# Editing a minibinder against RsfS

The target was the ribosomal silencing factor RsfS from Coxiellaceae.

Target sequence: MLETAALRDLALKVLDDNKAIDIKDIDVTSLTNVTDRMVVCSATSTRHANALADKLVRAMRDQGIRPLGIEGEEQGEWILVDLVNIVVHIMLPSARQFYDLEKLWRTTEQFRKEHEN

Starting binder: SLSEKEREELFKSKKNRRRFKKLQKRFAEIEKALEEEEKGSERFKELRKEARKVLREIVKVLRELR

In silico complex, binder last:
């Protein structure tokens, strides 16, 4: 199947081609073993967020990749697409600012470090 | 943006706050277990899959803050 770098490039291209906003592609291999990359982008509306997720899922299926899971399609304010080595977050700007995904990882990392010693 | 404590206080109910805490604890436990497994082993792959399932549940709970 696709390597992580090729998978990342496809996801980024699909998101950009479909007008996702403020796309961030973050290598998280130094932060966690859960996945390799976190891709975060914004959508202008819940309809746009769902369209992005649909386009992404369809593009992946064309490459023989079925997402392991998708969460949040019903509400459309924050959609997570689990592509195994990459997790993609499609969010309305208000949800993106409110939840601050970078801090989510920080909290988990602090708990893990406390239990290493 | 909001501090970790401020985000926790935004949960509408004690039930959602407790569920969030349980999920965070489970996620961290899996992260620790992953550090002890050889990358690419079947156990490592299973733990990664479980961690991502827990991550999806965390996202679900965080959406319910409103």
């Amino acid at each position: 199947m696709l390597e992580t770098a090729a998978l990342r490039d496809l996801a980024l291209k699909v998101l950009d081609d479909n007008k996702a906003i403020d796309i961030k592609d973050i290598d998280v291999t130094s932060l966690t073993n859960v996945t390799d990359r976190m891709v975060v982008c914004s959508a202008t509306s819940t309809r746009h967020a769902n369209a992005l997720a649909d386009k992404l899922v369809r593009a992946m299926r064309d490459q023989g990749i079925r997402p392991l899971g998708i969460e949040g399609e019903e509400q459309g304010e924050w959609i997570l697409v689990d592509l195994v080595n990459i997790v993609v977050h499609i969010m309305l700007p208000s949800a993106r600012q409110f939840y601050d995904l970078e801090k989510l990882w920080r909290t988990t990392e602090q708990f893990r470090k406390e239990h290493e010693n | 943006s909001l501090s970790e404590k401020e985000r926790e206080e935004l949960f509408k109910s004690k039930k959602n706050r407790r569920r969030f805490k349980k999920l965070q604890k489970r996620f961290a436990e899996i992260e620790k277990a992953l550090e002890e497994e050889e990358k690419g082993s079947e156990r490592f792959k299973e733990l990664r899959k479980e961690a991502r399932k827990v991550l999806r549940e965390i996202v679900k709970v965080l959406r319910e803050l409103r």

All structures and binding outcomes here were computed, and none was checked by experiment.

## Round 1: Glu29Asp and Arg48Asn

Binder Glu29, on helix 2, had no lasting target contact. Arg48, on helix 3, formed a salt bridge with target Asp36 and hydrogen-bonded to Asn85 and the backbone of Asn33 and Val34. Introducing Glu29Asp and Arg48Asn lowered predicted affinity, so the starting design remained the running best.

No reliable pose emerged. Short, neutral asparagine probably could not replace arginine's polar network, although neither edit was tested alone.

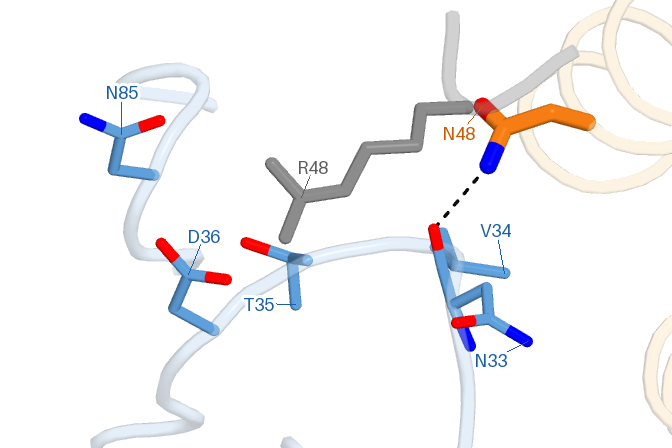
Arg48Asn near target Asn33, Val34, Asp36 and Asn85, with the old side chain gray, the new one orange and target residues blue. The close-ups each come from a single predicted structure, whose polar contacts are dashed; some don't hold up in repeat predictions, and the text doesn't count them.

## Round 2: Glu4Met

Binder Glu4, on helix 1, had no consistent partner on the target. When Glu4Met was applied, predicted binding stayed roughly flat, and the edit was set aside. The variant could not be placed with confidence, leaving methionine's contacts unknown.

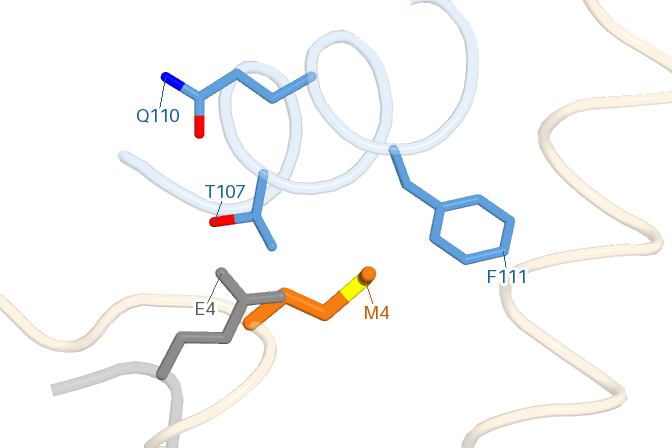
Glu4Met with target Thr107, Gln110 and Phe111.

## Round 3: Ala51Gly

Binder Ala51, on helix 3, rested against target Val34. The Ala51Gly variant outperformed the running best in predicted binding and replaced it.

Glycine only grazed target Val34, which gained contact with binder Arg52 and lost it with Glu31. Binder Ala28 also met target Arg112. Glycine usually destabilizes a helix, but removing the methyl group may have let the target loop settle more comfortably.

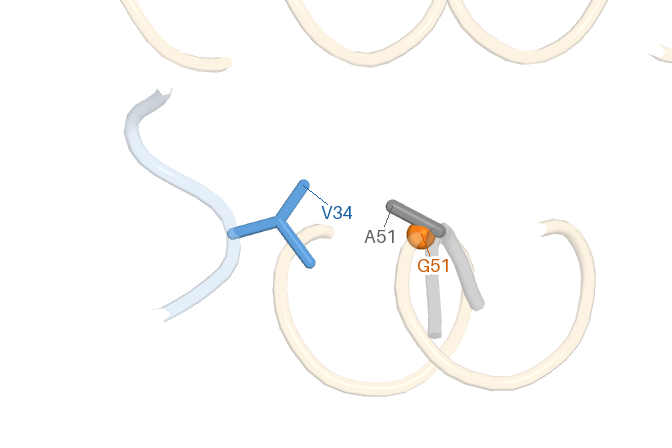
Ala51Gly beside target Val34.

## Round 4: Arg52Tyr and Leu62Gln

On helix 3, binder Arg52 formed a salt bridge with target Asp82 and touched Val34 and Val84, while binder Leu62 lay against target Trp78, Tyr99 and Leu104. Together, Arg52Tyr and Leu62Gln compromised predicted affinity and were dropped.

There was no dependable pose to inspect. Losing a charge pair, putting a polar amide into a hydrophobic patch, or both could have been responsible.

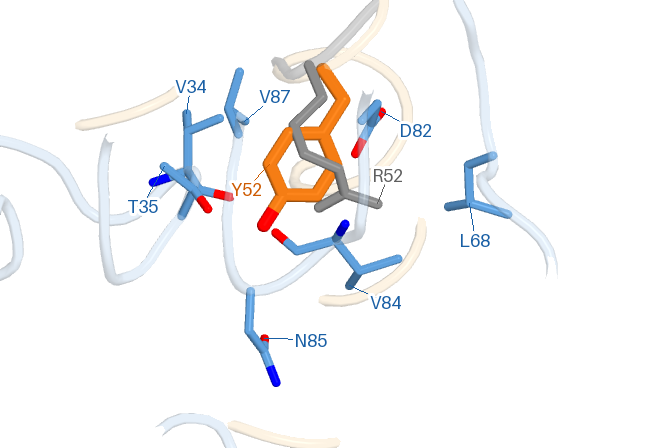
Arg52Tyr, laid onto the earlier pose, near target Val34, Asp82 and Val84.

## Round 5: Leu2Glu

Binder Leu2, in the N-terminal loop, brushed target Lys103. Under Leu2Glu, the modelled interaction was essentially unaffected, and leucine stayed. Glutamate found no stable partner, despite carrying a charge opposite to lysine's.

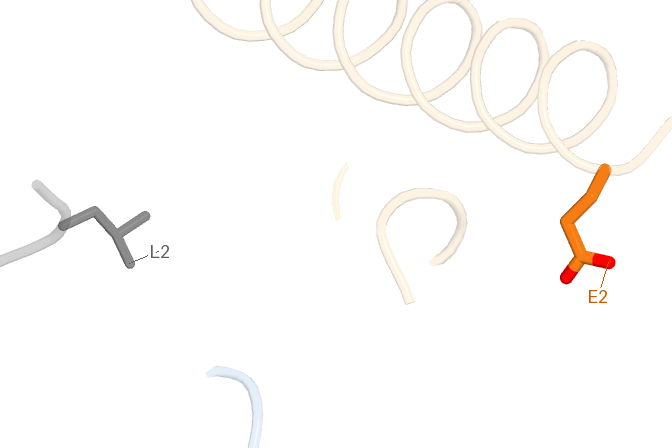
Leu2Glu, with the old binder laid onto the new pose and no target residue close enough to draw.

## Round 6: Leu2Val

Leu2Val shortened the same binder leucine at the edge of target Lys103. Introducing it kept predicted affinity about level, and it was not retained. Valine made no persistent contact and binder Leu34 lost touch with target Val34, apparently at little cost.

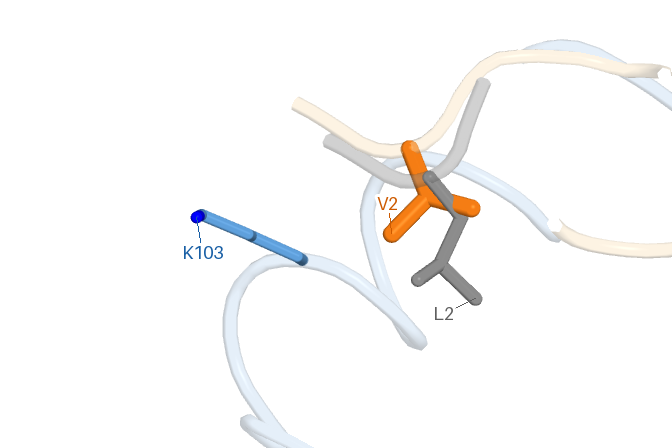
Leu2Val with target Lys103.

## Round 7: Arg7Phe and Asn16Asp

Neither binder Arg7, on helix 1, nor Asn16, on helix 2, engaged the target steadily. When Arg7Phe and Asn16Asp were applied, predicted binding went up, and both entered the running best.

Phe7 settled against target Tyr99, while Asp16 remained unengaged. Binder Arg63 exchanged its hydrogen bond to target Gln75 for bonds to the backbone of Glu71 and Trp78, and binder Arg66 reached target Ala95. The new aromatic contact was a plausible cause, but the edits' contributions could not be separated.

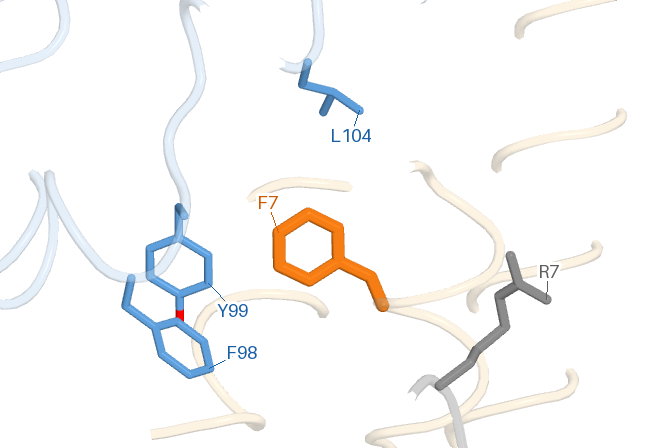
Arg7Phe near target Phe98, Tyr99 and Leu104, with the old binder laid onto the new pose.

## Round 8: Arg48Trp

Binder Arg48 held the target loop from Asn33 to Asp36 and hydrogen-bonded to Asn85. In predicted binding, the Arg48Trp variant fell far below the running best and was discarded.

Tryptophan lay against target Val34 and Val84 and hydrogen-bonded to the Val34 backbone, but the links to Asn33, Asp36 and Asn85 were gone. This lone edit suggested that hydrophobic bulk could not replace arginine's charge and hydrogen bonding here.

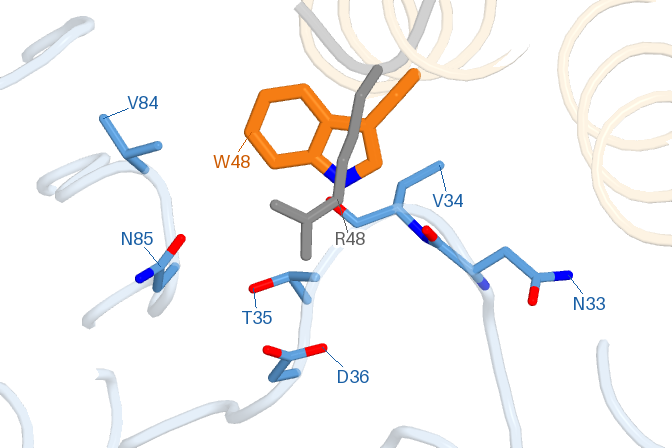
Arg48Trp among target Asn33, Val34, Asp36, Val84 and Asn85.

## Round 9: Glu4Met

In the running best, binder Glu4 now skimmed target Leu104. The Glu4Met edit boosted predicted affinity and was carried forward.

Methionine made fuller contact with Leu104, whose nonpolar surface probably suited it better than a carboxylate. The same edit had been neutral in round 2, so the intervening edits may have positioned helix 1 to use it.

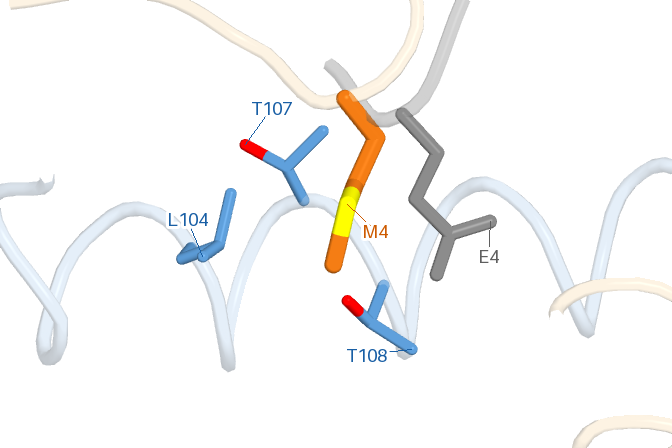
Glu4Met with target Leu104, Thr107 and Thr108.

## Round 10: Leu2Phe

Binder Leu2 now made glancing contact with target Leu104. Under Leu2Phe, the predicted interaction hardly changed, and the running best stood.

The larger ring also only grazed Leu104, apparently adding little. Binder Phe7 lost contact with target Phe98 and Leu104, as did binder Phe27 with target Trp105, without an evident penalty.

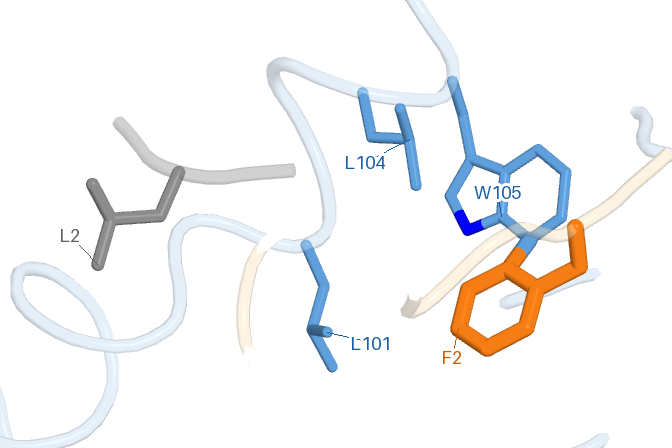
Leu2Phe near target Leu101, Leu104 and Trp105, with the old binder laid onto the new pose.

## Round 11: Leu2Ile

Leu2Ile moved the branch point of the binder side chain that brushed target Leu104. Introducing it lowered predicted affinity, so leucine was kept. Isoleucine lightly touched target Phe98 and Leu104, and these contacts did not explain the decline.

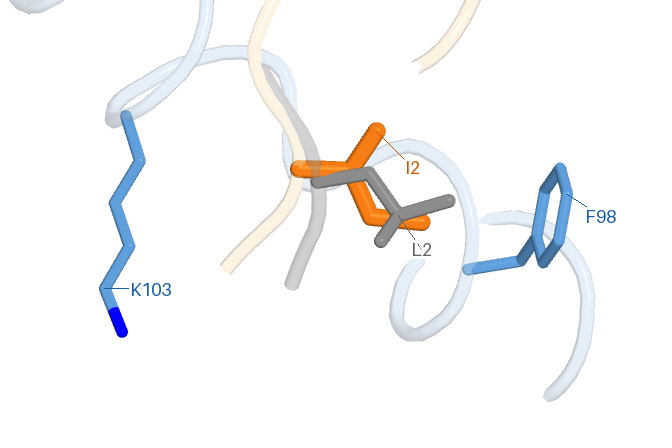
Leu2Ile with target Phe98 and Lys103.

## Round 12: Ala28Ser

Binder Ala28, on helix 2, sat against target Arg112. With Ala28Ser applied, computed binding stayed about flat, and alanine remained. Serine touched Arg112 only faintly, suggesting that close packing there mattered little.

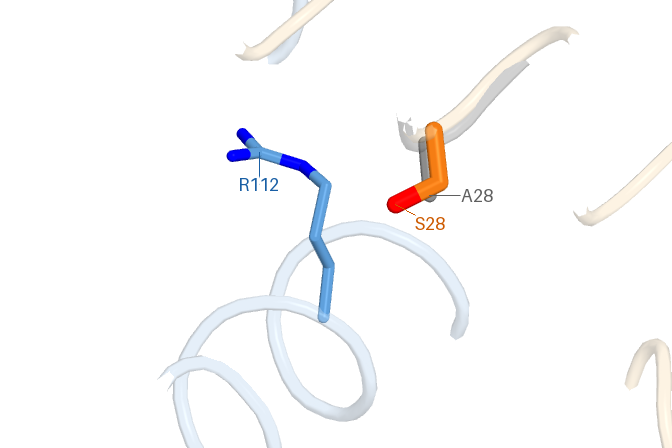
Ala28Ser beside target Arg112.

## Round 13: Gln24Met

Binder Gln24, on helix 2, just reached target Phe111. The Gln24Met variant underperformed the running best in predicted binding and was dropped.

Methionine packed against target Thr108 and Phe111, and binder Leu62 gained contact with target Leu104. However, binder Ser1 lost its hydrogen bond to target Asp100, and binder Phe7 left target Phe98. Those distant losses may have outweighed the added packing.

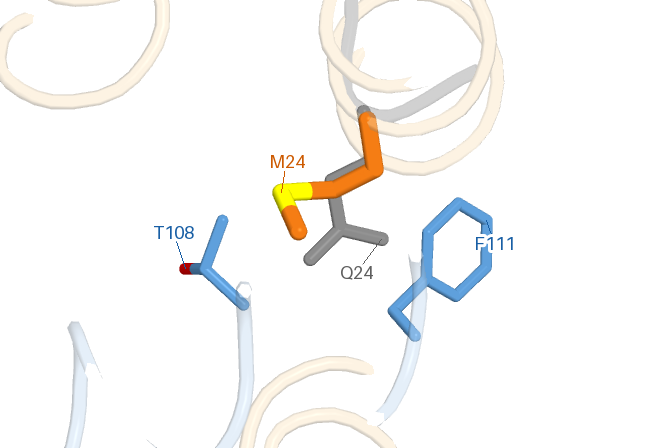
Gln24Met with target Thr108 and Phe111.

## Round 14: Arg48Tyr and Leu65Arg

Binder Arg48 still linked target Asn33, Asp36 and Asn85, while binder Leu65, late in helix 3, leaned on target Phe98. Arg48Tyr and Leu65Arg severely compromised predicted affinity, and neither was kept.

No trustworthy pose was obtained. The result fitted the earlier losses on replacing Arg48, though a charge in place of Leu65 could also have hurt.

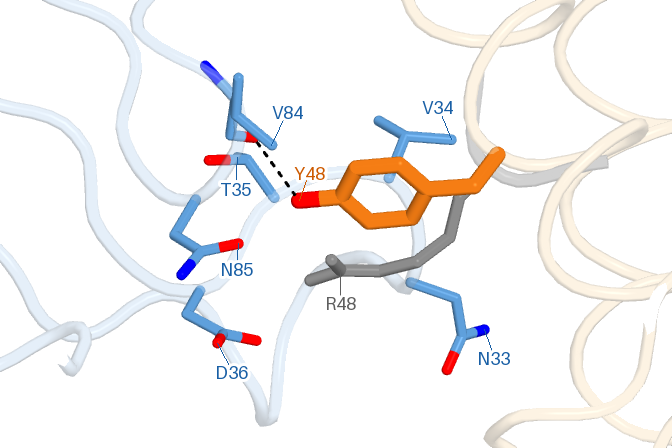
Arg48Tyr near target Asn33, Val34, Asp36 and Asn85.

## Round 15: Ser1Met and Gly51Ala

At the binder's N-terminus, Ser1 hydrogen-bonded to target Asp100 and Lys103, and on helix 3 binder Gly51 grazed target Val34. Under Ser1Met and Gly51Ala, the modelled interaction was strongly disfavoured, and both were rejected.

Methionine touched serine's former partners without the hydrogen bonds. Target Val34 packed against binder Ala51, Glu31 and Leu34 but lost Arg52, largely reversing round 3. Either edit, or both, could have caused the drop.

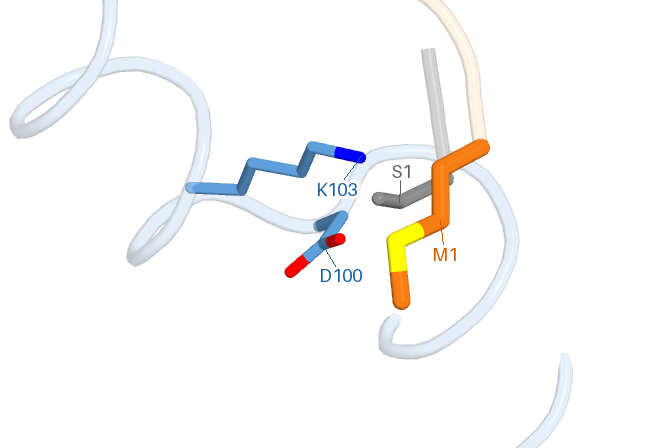
Ser1Met with target Asp100 and Lys103.

## Round 16: Leu2Ala and Phe7Met

Binder Leu2 skimmed target Leu104, while binder Phe7 nestled among target Phe98, Tyr99 and Leu104. Introducing Leu2Ala and Phe7Met lowered predicted affinity, leaving the running best unchanged.

Ala2 had no lasting contact and Met7 kept only target Tyr99, although binder Ser3 reached target Thr107. Methionine probably covered the patch less well than a ring, but Leu2Ala may have contributed.

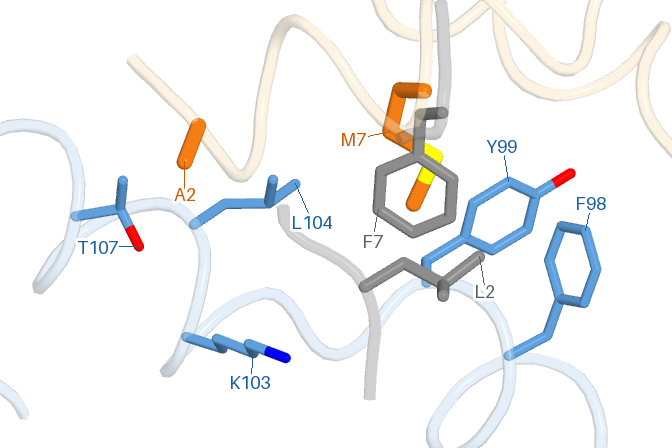
Phe7Met and Leu2Ala with target Phe98, Tyr99, Lys103, Leu104 and Thr107.

## What this target wants from a binder

The best design carried Glu4Met, Arg7Phe, Asn16Asp and Ala51Gly. It had a confidently modelled interface and was predicted to bind far better than the start.

Final binder: SLSMKEFEELFKSKKDRRRFKKLQKRFAEIEKALEEEEKGSERFKELRKEGRKVLREIVKVLRELR

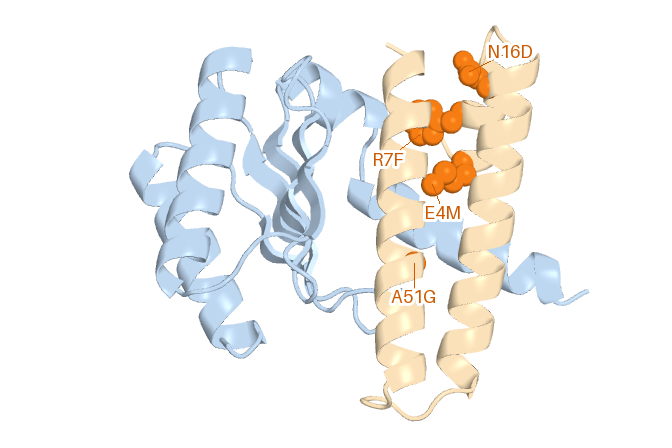
The final complex, with the target pale blue, the binder pale orange and side chains that differ from the start as orange spheres.

The predictions favoured arginine at binder position 48, facing target Asp36 and its neighbouring loops. Every variant lacking it did worse, though only tryptophan was tested alone. They also favoured glycine over alanine at position 51, beside target Val34.

Further along helix 3, binder Arg52 paired with target Asp82, and binder Leu62 and Leu65 covered target Trp78, Tyr99 and Phe98. Paired edits tentatively supported keeping that charge and those nonpolar side chains. Binder Glu35, Arg56, Lys60 and Arg66 formed salt bridges with target Arg112, Asp82, Glu71 and Glu77, respectively, but were never edited.

On helix 1, the predictions favoured hydrophobic groups: Met4 against target Leu104 and, less certainly, an aromatic ring at position 7 against target Phe98, Tyr99 and Leu104. A hydrogen-bonding serine at binder position 1 may also have helped, whereas nothing tried at positions 2, 24 or 28 did. Above all, the predictions argued against trading an established polar network for extra hydrophobic contact.